Designing a minibinder for a prolyl-tRNA synthetase associated domain

The binder covers a surface of short strands, loops and helix edges, where leucine, phenylalanine and methionine lie among lysines and arginines. The target is a prolyl-tRNA synthetase associated domain-containing protein from Candidatus Egerieicola, and the minibinder has 87 residues. Every structure, gain, loss and tie described here is computed, not measured.

Target sequence: MDEILSLLHQNSISYELVQHPALYHMEEGLSLPHPEAVAKNLFFKERKGGRYFLVTLPRNAKADFKRLREFFSSAPLTMASPEELKEILGLRLGSVTPFGLLSDPRHRVEWGLDSWFRGKLIGVHPNINTATAYLSADGLFRLLEKQGCRCRWLEGKNLG

Starting binder: GLEGVRVEMEVLEDDGSEEPFAPVRVRLRLRRRGRREVVVDLPITREAFDEISDNIEDEEDLRQKVLMLQQMNPAAAARIEAALAAQ

Co-folded model of the target and the binder:
């Protein structure tokens, strides 16, 4: 967490940090501030082919494996394993976040950010599942792009 | 993970709340070839339930949705892993 917050400060990115219990909030229905801004982050891989994808979607959007396959022009997708999540992004289950891309120095992972977030606030974990950082989604995209991460906007809900 | 695991899901308790964090209790039945069936009961959020129950055409779709749940819910992941490891 501290490394992430230092990076935000170094790049003059404003953020709001909220600390919370991870497991009990989900099971007990506790609400977070800005619930519509809290992002859903999913780590995929090709079933065969070796490409990896991190996809960041609005909280209430459903992951469409067929649309994602078409968008990335990939082989059929499956969820990456907990071992792959730890080895490639340095993350644990429940803590998937675009900030994990900073632990991928070979830039193996392609990041897709849903274009719904353009001009909006995004809530993401700062590499731990007991906190949420809220910041400009455009600012997050530019920061990670500046760090050399492979970043794409997931455009067009009407793209086939 | 869940490689070679057949997954079935059953709703145990659902109070009909539309609140995204409201609990839904589900039962997962996990079957591996040559092993006893493992049963895991989970509380999950309304929105997680809506995601994993959407567009299920076959058991592979459900397996992928449960893998997705594990990425989003560390408590669910830990319980599923512990149950499978106990075999």
């Amino acid at each position: 967490m501290d490394e992430i917050l230092s990076l935000l400060h170094q790049n003059s990115i404003s953020y709001e940090l909220v600390q919370h219990p991870a497991l009990y909030h989900m099971e007990e229905g506790l609400s977070l501030p800005h619930p519509e801004a809290v992002a859903k982050n999913l780590f995929f891989k090709e079933r065969k082919g070796g490409r990896y994808f991190l996809v960041t979607l609005p909280r209430n959007a459903k992951a469409d494996f067929k649309r994602l396959r078409e968008f990335f022009s990939s082989a059929p997708l499956t969820m990456a394993s907990p071992e792959e999540l730890k080895e490639i992004l340095g993350l644990r289950l429940g803590s998937v976040t675009p900030f994990g891309l900073l632990s991928d120095p070979r830039h193996r992972v392609e990041w897709g950010l849903d274009s719904w977030f353009r001009g909006k606030l995004i809530g993401v974990h700062p590499n731990i599942n007991t906190a949420t950082a809220y910041l400009s989604a455009d600012g997050l995209f530019r920061l990670l792009e500046k760090q050399g991460c492979r970043c794409r906007w997931l455009e067009g809900k009407n793209l086939g | 993970g869940l490689e070679g695991v057949r997954v079935e899901m059953e709703v145990l308790e659902d109070d009909g709340s539309e609140e995204p964090f409201a609990p839904v209790r589900v039962r997962l039945r996990l079957r591996r070839r040559g092993r006893r069936e493992v049963v895991v009961d989970l509380p999950i959020t309304r929105e997680a339930f809506d995601e994993i129950s959407d567009n299920i055409e076959d058991e592979e779709d459900l397996r992928q949705k449960v893998l997705m749940l594990q990425q989003m819910n560390p408590a669910a992941a830990a319980r599923i892993e512990a149950a499978l490891a106990a075999q």

Mutations are always in the binder. Each design is made from, and compared with, the best so far, called the working design.

Design 1 is L67D+Q71H, in helix 2. Binder L67 rests on target M79, while binder Q71 touches target F43 and M79 and hydrogen bonds to the backbone of F43, A80 and G94. Is it worth synthesizing for tighter binding?

Result: No, it is predicted to bind far worse, and no reliable complex emerges. Aspartate probably suits a greasy methionine poorly, and histidine may not reproduce glutamine's hydrogen bonds.

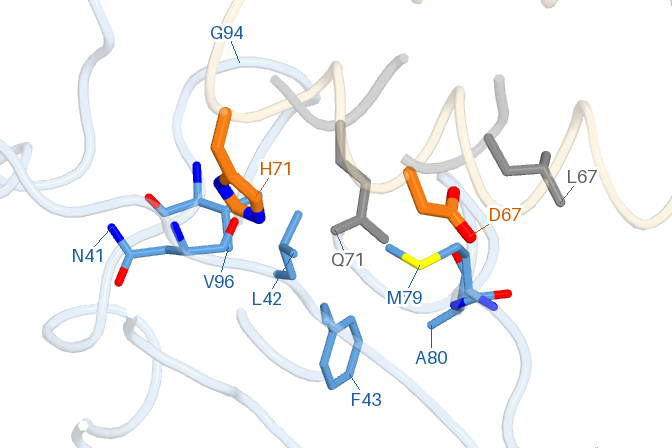
L67D+Q71H overlaid on the starting pose near target F43, M79, A80 and G94, with old side chains gray, new ones orange and target residues blue. Only one of the repeated predictions is pictured each time, with dashes for its possible hydrogen bonds; a bond that most other predictions lack is treated as absent in the text.

Design 2 is L67V+M72D. Binder L67 meets target M79, and binder M72 lies against target K40 and L42. Does this give the target a stronger partner?

Result: No, a far weaker one is predicted, with no dependable placement. Valine has less reach than leucine, and aspartate, although it could attract the lysine, is likely a poor neighbour for target L42.

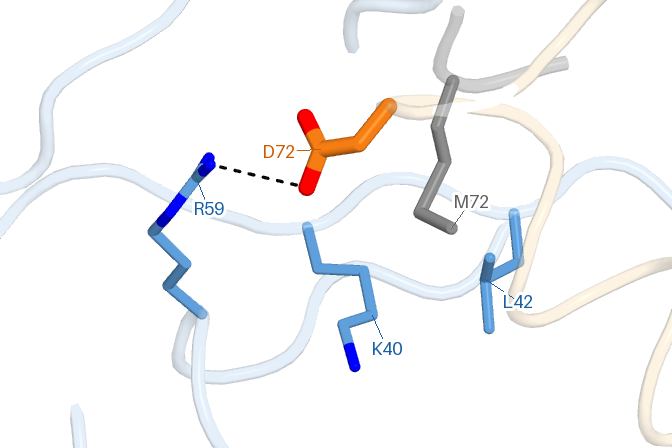
M72D near target K40, L42 and R59.

Design 3 is Q70M+E81F. Binder Q70, in helix 2, grazes target L93 and G94, and binder E81, in helix 3, grazes L93. How is the thermodynamic favourability of binding affected?

Result: It is predicted to rise greatly, and this becomes the working design. Binder F81 reaches target P82, while M70 still only brushes L93. Elsewhere, binder T45 gains target E27, K65 bonds to the backbone of target A63, and P74 replaces A77 against target L93. Nonpolar side chains may suit this leucine and proline edge, but the modest direct contacts do not fully explain so large a gain.

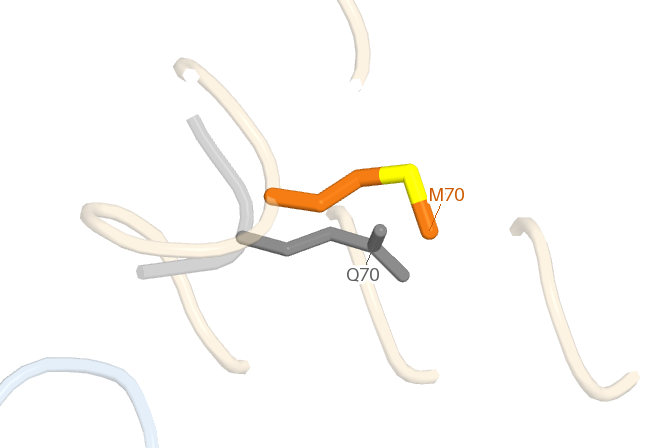
Q70M, with no target residue close enough to be drawn.

Design 4 is T45H+E51R. Binder T45, in strand 3, touches target E27. Binder E51, in helix 1, forms a salt bridge with target K40, leans on K62 and bonds to the backbone of A63. Does the binder bind better?

Result: No, far worse by prediction. Binder H45 keeps its contact, but R51 loses the glutamate's interactions and puts positive charge beside target K40. Repulsion is the likely main cost.

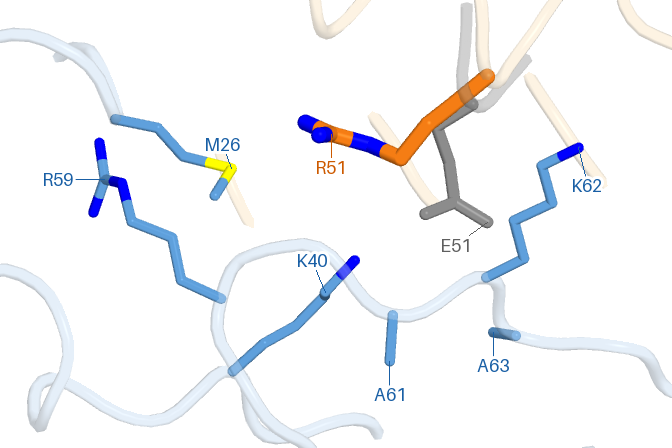
E51R near target K40, K62 and A63.

Design 5 is F21M+E57M, both in loops. Binder F21 sits against target E27 and L30, and binder E57 lightly touches target K66. Is this one worth making?

Result: No, it is predicted to bind worse. Binder M21 meets target E27 and E28 but leaves L30, and M57 finds no lasting partner. Losing an aromatic cover for the leucine, or an acid near the lysine, could account for it.

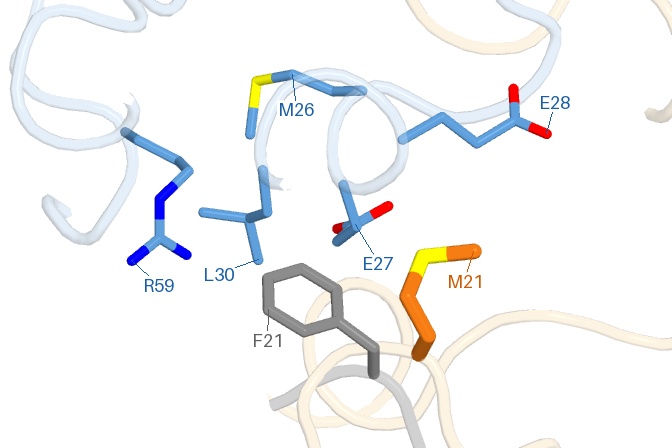
F21M near target E27, E28 and L30.

Design 6 is E51Q+M72L. Binder E51 pairs with target K40 and meets K62 and A63, while binder M72 touches target K40 and L42. Does the target gain a stronger partner?

Result: No, a weaker one is expected. Both new residues keep the same neighbours, but the salt bridge becomes a neutral hydrogen bond. The lost charge may matter, as may leucine's branched shape.

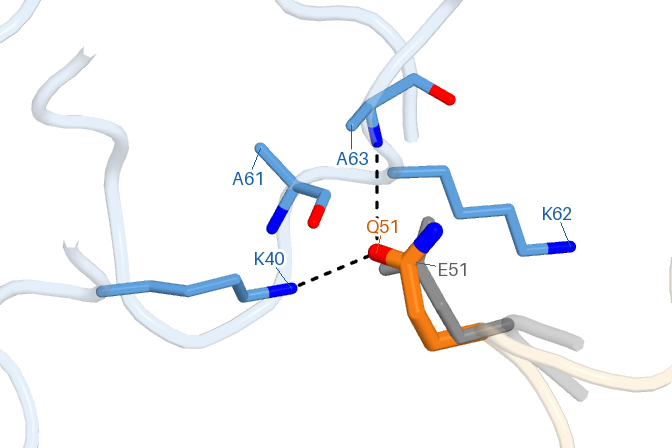
E51Q near target K40, K62 and A63.

Design 7 is L67S+M72H. Binder L67 covers target M79, and binder M72 covers target K40 and L42. What happens to the favourability of binding?

Result: The prediction falls steeply, and the binder cannot be placed with confidence. Both mutations make side chains facing the target's nonpolar patch more polar, which probably leaves it poorly covered.

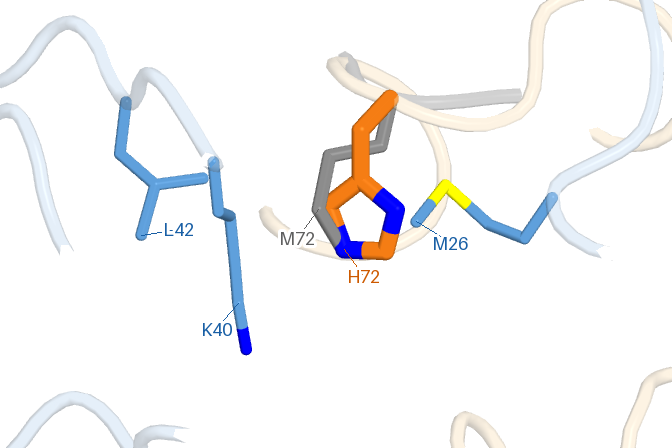
M72H near target M26, K40 and L42.

Design 8 is Q64N+L67I. Binder Q64, in helix 2, touches target F65 and hydrogen bonds to T78, while binder L67 meets target M79. Does binding improve?

Result: No, it is computed to be far worse. Binder N64 keeps the bond to target T78 and adds one to the M79 backbone, but no longer reaches F65. Binder I67 still touches M79. Such small changes suggest that length and shape matter here, and isoleucine is also less favourable in a helix.

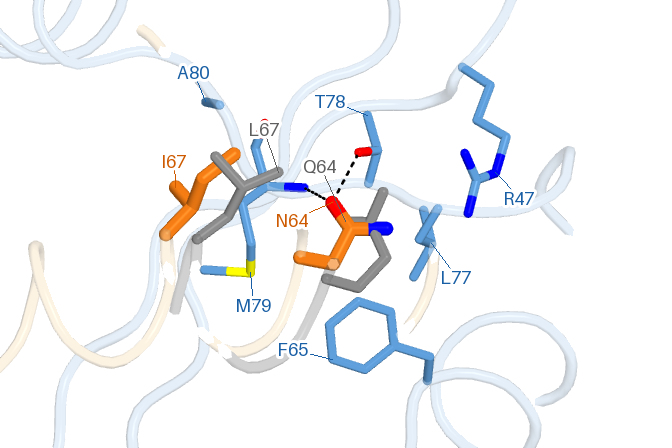
Q64N+L67I near target F65, T78 and M79.

Design 9 is E60L+Q64M, in helix 2. Binder E60 forms a salt bridge with target R47, and binder Q64 meets target F65 and bonds to T78. Is it worth synthesizing?

Result: No, predicted binding is much poorer. Binder L60 has no stable contact, and M64 lies against target F65, T78 and M79 without the hydrogen bond. The added nonpolar contact apparently cannot repay the lost polar interactions.

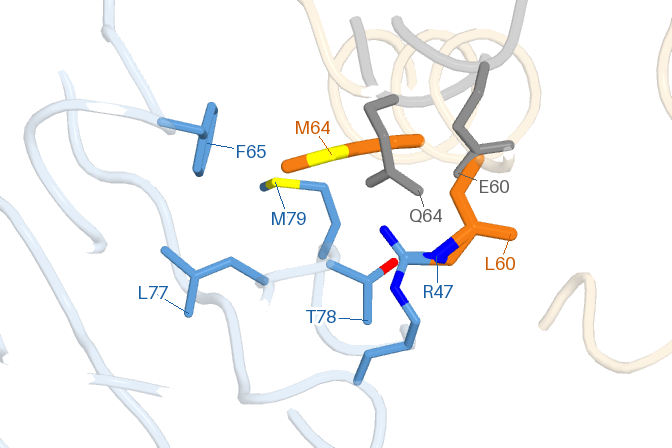
E60L+Q64M near target R47, F65, T78 and M79.

Design 10 is E47W+P74L. Binder E47, in helix 1, forms a salt bridge with target R59, and binder P74, in helix 3, touches target Y24, L93 and G94. Is this a stronger partner?

Result: No, a roughly equivalent one is predicted, and neither mutation is kept. Binder W47 spreads across target M26, E27, L30, K40 and R59, bonding to the R59 backbone. Binder L74 gains a backbone bond to target Y24 but leaves G94. The ring's broad contact may offset the lost salt bridge, or the two mutations may cancel.

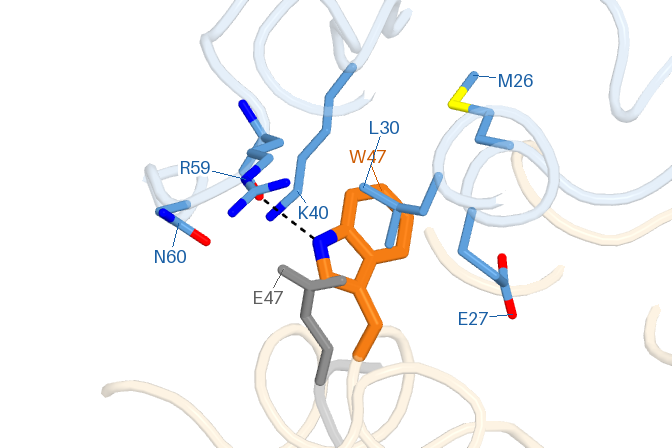
E47W near target M26, E27, L30, K40 and R59.

Design 11 is E47G+E51Y. Binder E47 and E51 form salt bridges with target R59 and K40 respectively, and E51 also meets target K62 and A63. How does the favourability of binding respond?

Result: It drops sharply in the prediction. Binder G47 merely skims target M26 and E27, and Y51 settles only against M26. Both salt bridges go with little in return, and glycine may loosen helix 1.

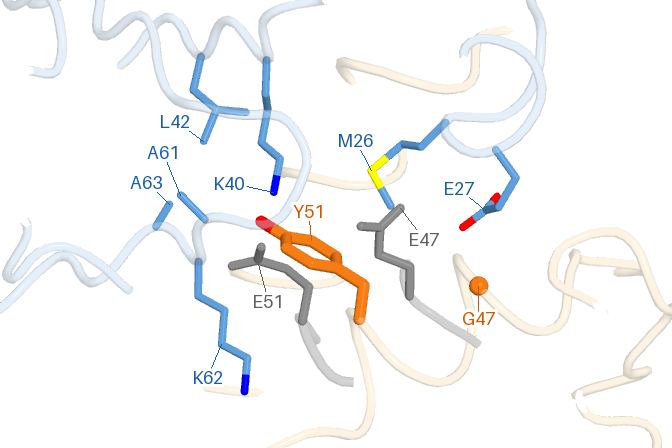
E47G+E51Y near target M26, E27, K40 and K62.

Design 12 is E47Y+E51F, replacing the same binder glutamates that pair with target R59 and K40. Does the binder bind better?

Result: Yes, better binding is predicted, and this becomes the working design. Binder Y47 covers target M26, E27, L30 and R59 and bonds to the R59 backbone. Binder F51 fits against target M26, K40, K62 and A63, and binder A48 also gains M26. Together the rings probably bury enough of the methionine and the hydrocarbon stems of the charged residues to outweigh the salt bridges.

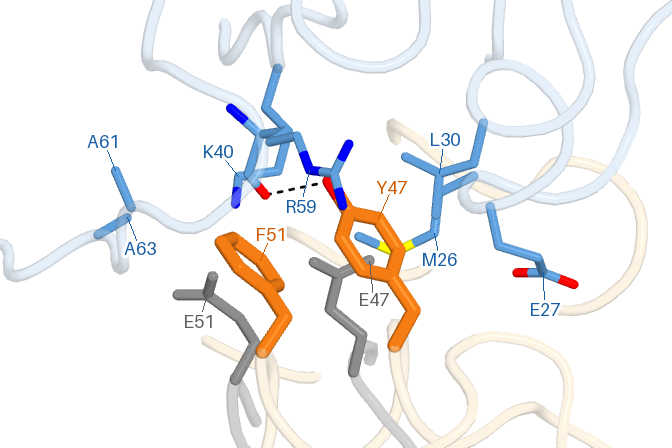
E47Y+E51F near target M26, L30, K40, R59 and A63.

Design 13 is F51W+L67Y. Binder F51 lies among target M26, K40, K62 and A63, and binder L67 rests on target M79. Is it worth making for tighter binding?

Result: No, it is expected to bind far worse, and no trustworthy arrangement is found. Both replacements are bulkier, so crowding at either site is plausible.

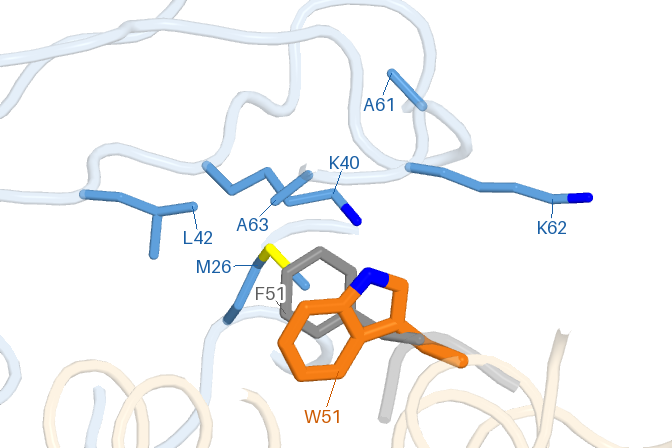
F51W near target M26, K40, K62 and A63.

Design 14 is Y47R+D50N. Binder Y47 covers target M26, E27, L30 and R59, while binder D50, in helix 1, just reaches target K62. Does this make a stronger partner?

Result: No, a much weaker one is predicted. The binder's new arginine keeps target E27 and the R59 backbone bond and adds a bond to N60, but leaves M26 and L30. Binder N50 makes no lasting contact. Lost nonpolar cover and repulsion from target R59 are likely causes.

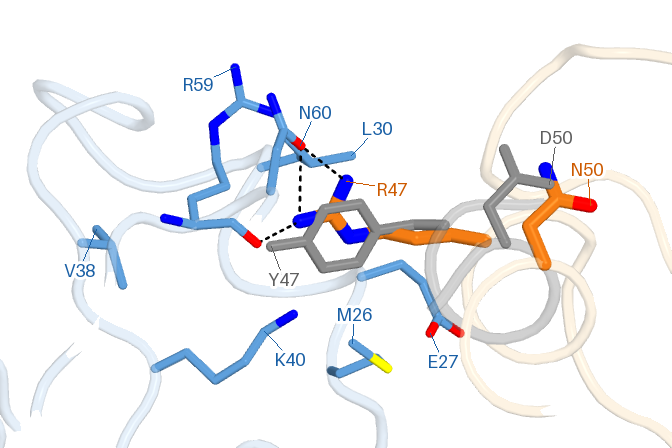
Y47R+D50N near target M26, L30, R59 and N60.

Design 15 is E57N+M68L. Binder E57 now forms a salt bridge with target K66, and binder M68, in helix 2, nestles among target L42, A63, F65 and M79. How is the favourability of binding affected?

Result: It is computed to go far down. Binder N57 loses the salt bridge, L68 loses target A63, and binder Y47, A48 and F51 all lose target M26. The shorter, branched leucine may seat the binder differently, though the lost charge could also be responsible.

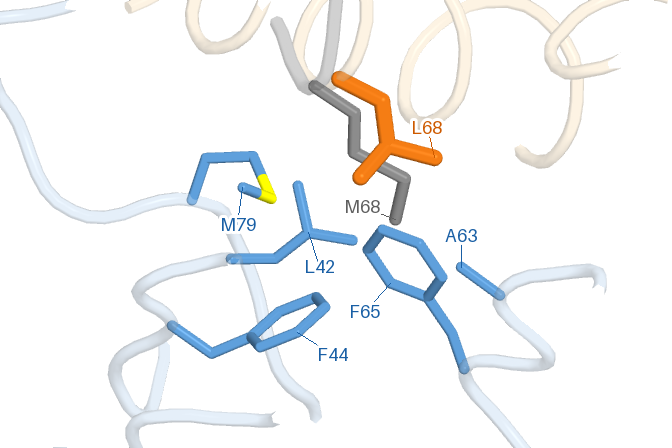
M68L near target L42, A63, F65 and M79.

Design 16 is Y47S+M68L. Binder Y47 spans target M26, E27, L30 and R59, and binder M68 meets target L42, A63, F65 and M79. Is binding any better?

Result: No, far worse is predicted, with no credible bound pose. Serine is probably too small to cover the tyrosine's site. M68L is again part of a large loss, but again not by itself.

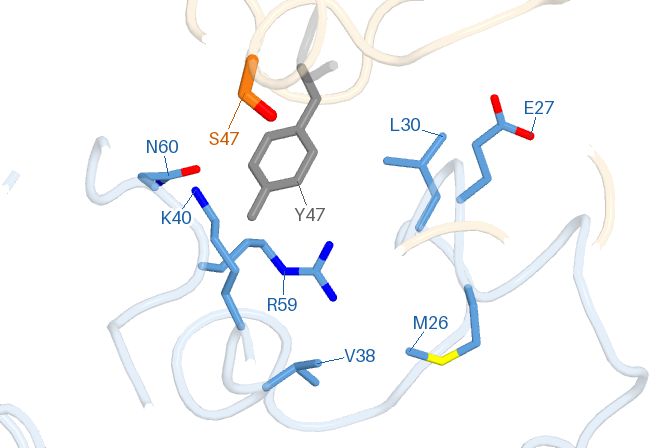
Y47S near target M26, E27, L30 and R59.

Design 17 is N55D+E60R. Binder N55, in a loop, brushes target D64, and binder E60 pairs with target R47. Is it worth synthesizing?

Result: No, its modelled binding is weaker. Binder D55 puts an acid beside target D64, and R60 puts a base beside target R47. These repulsions seem to outweigh a new salt bridge between binder D54 and target K62.

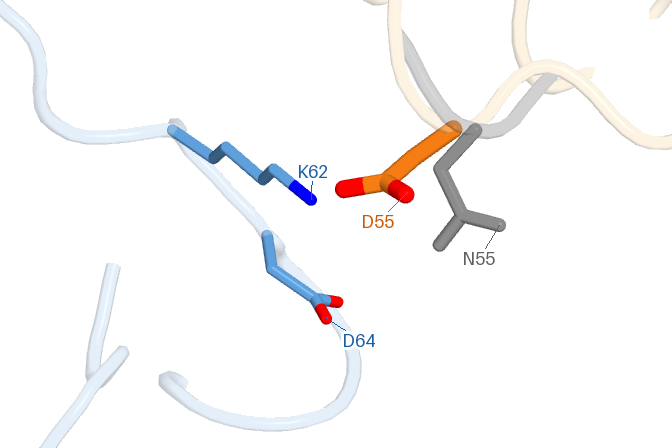
N55D near target K62 and D64.

Design 18 is F21E+F51T. Binder F21 touches target E27 and L30, and binder F51 touches target M26, K40, K62 and A63. Does the target get a stronger partner?

Result: No, the predicted partner is far weaker. Binder E21 only grazes target S31. Binder T51 keeps target M26 and hydrogen bonds to K40 but loses K62 and A63. Removing both rings probably uncovers too much surface.

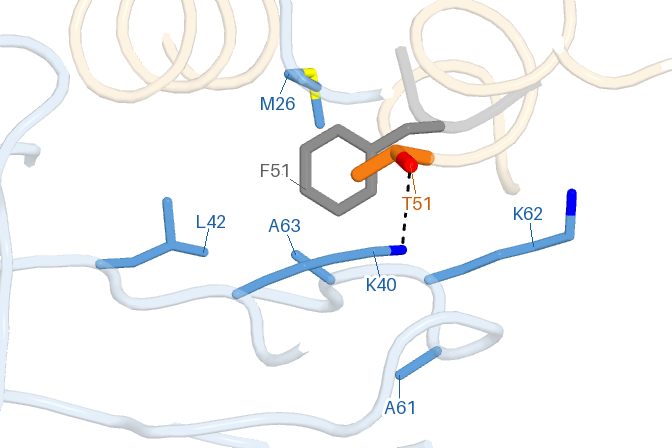
F51T near target M26, K40, K62 and A63.

The best overall is design 12, which carries E47Y+E51F+Q70M+E81F. It has a confidently modelled interface and is predicted to bind far better than the start.

Final binder: GLEGVRVEMEVLEDDGSEEPFAPVRVRLRLRRRGRREVVVDLPITRYAFDFISDNIEDEEDLRQKVLMLMQMNPAAAARIFAALAAQ

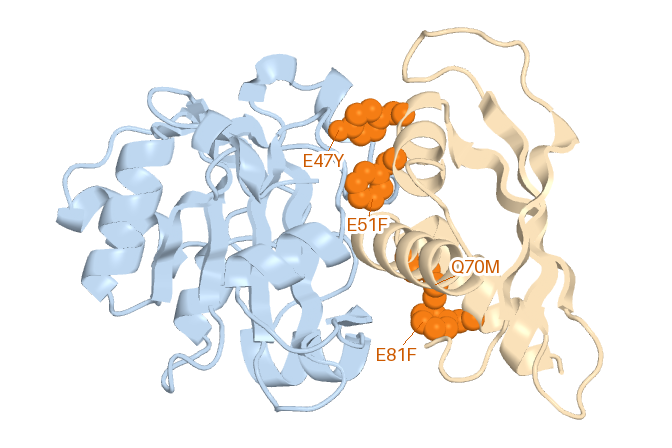
The final complex, with the target pale blue, the binder pale orange and side chains that differ from the start as orange spheres.

Because mutations come in pairs, individual preferences are inferences. The predictions favor a close-fitting helix 2, with binder L67, M68 and M72 over the nonpolar patch of target L42, F65 and M79. Binder Q64 bonds to target T78, and Q71 to the backbone of target F43 and G94. Every design that alters position 67 fares far worse, even with valine or isoleucine.

Around target M26, L30, K40 and R59, the predictions favor aromatic rings: binder F21, and Y47 together with F51. A ring alone is no guarantee, since the designs with W47, Y51 or W51 bring no gain. Toward target L93 and P82, they favor the nonpolar pair M70 and F81, and at the rim they favor binder E57 and E60 facing target K66 and R47. The changes to avoid are polar or reshaped side chains on the central patch, small replacements for the rings, positive charge beside target K40, R47 or R59, and negative charge beside target D64.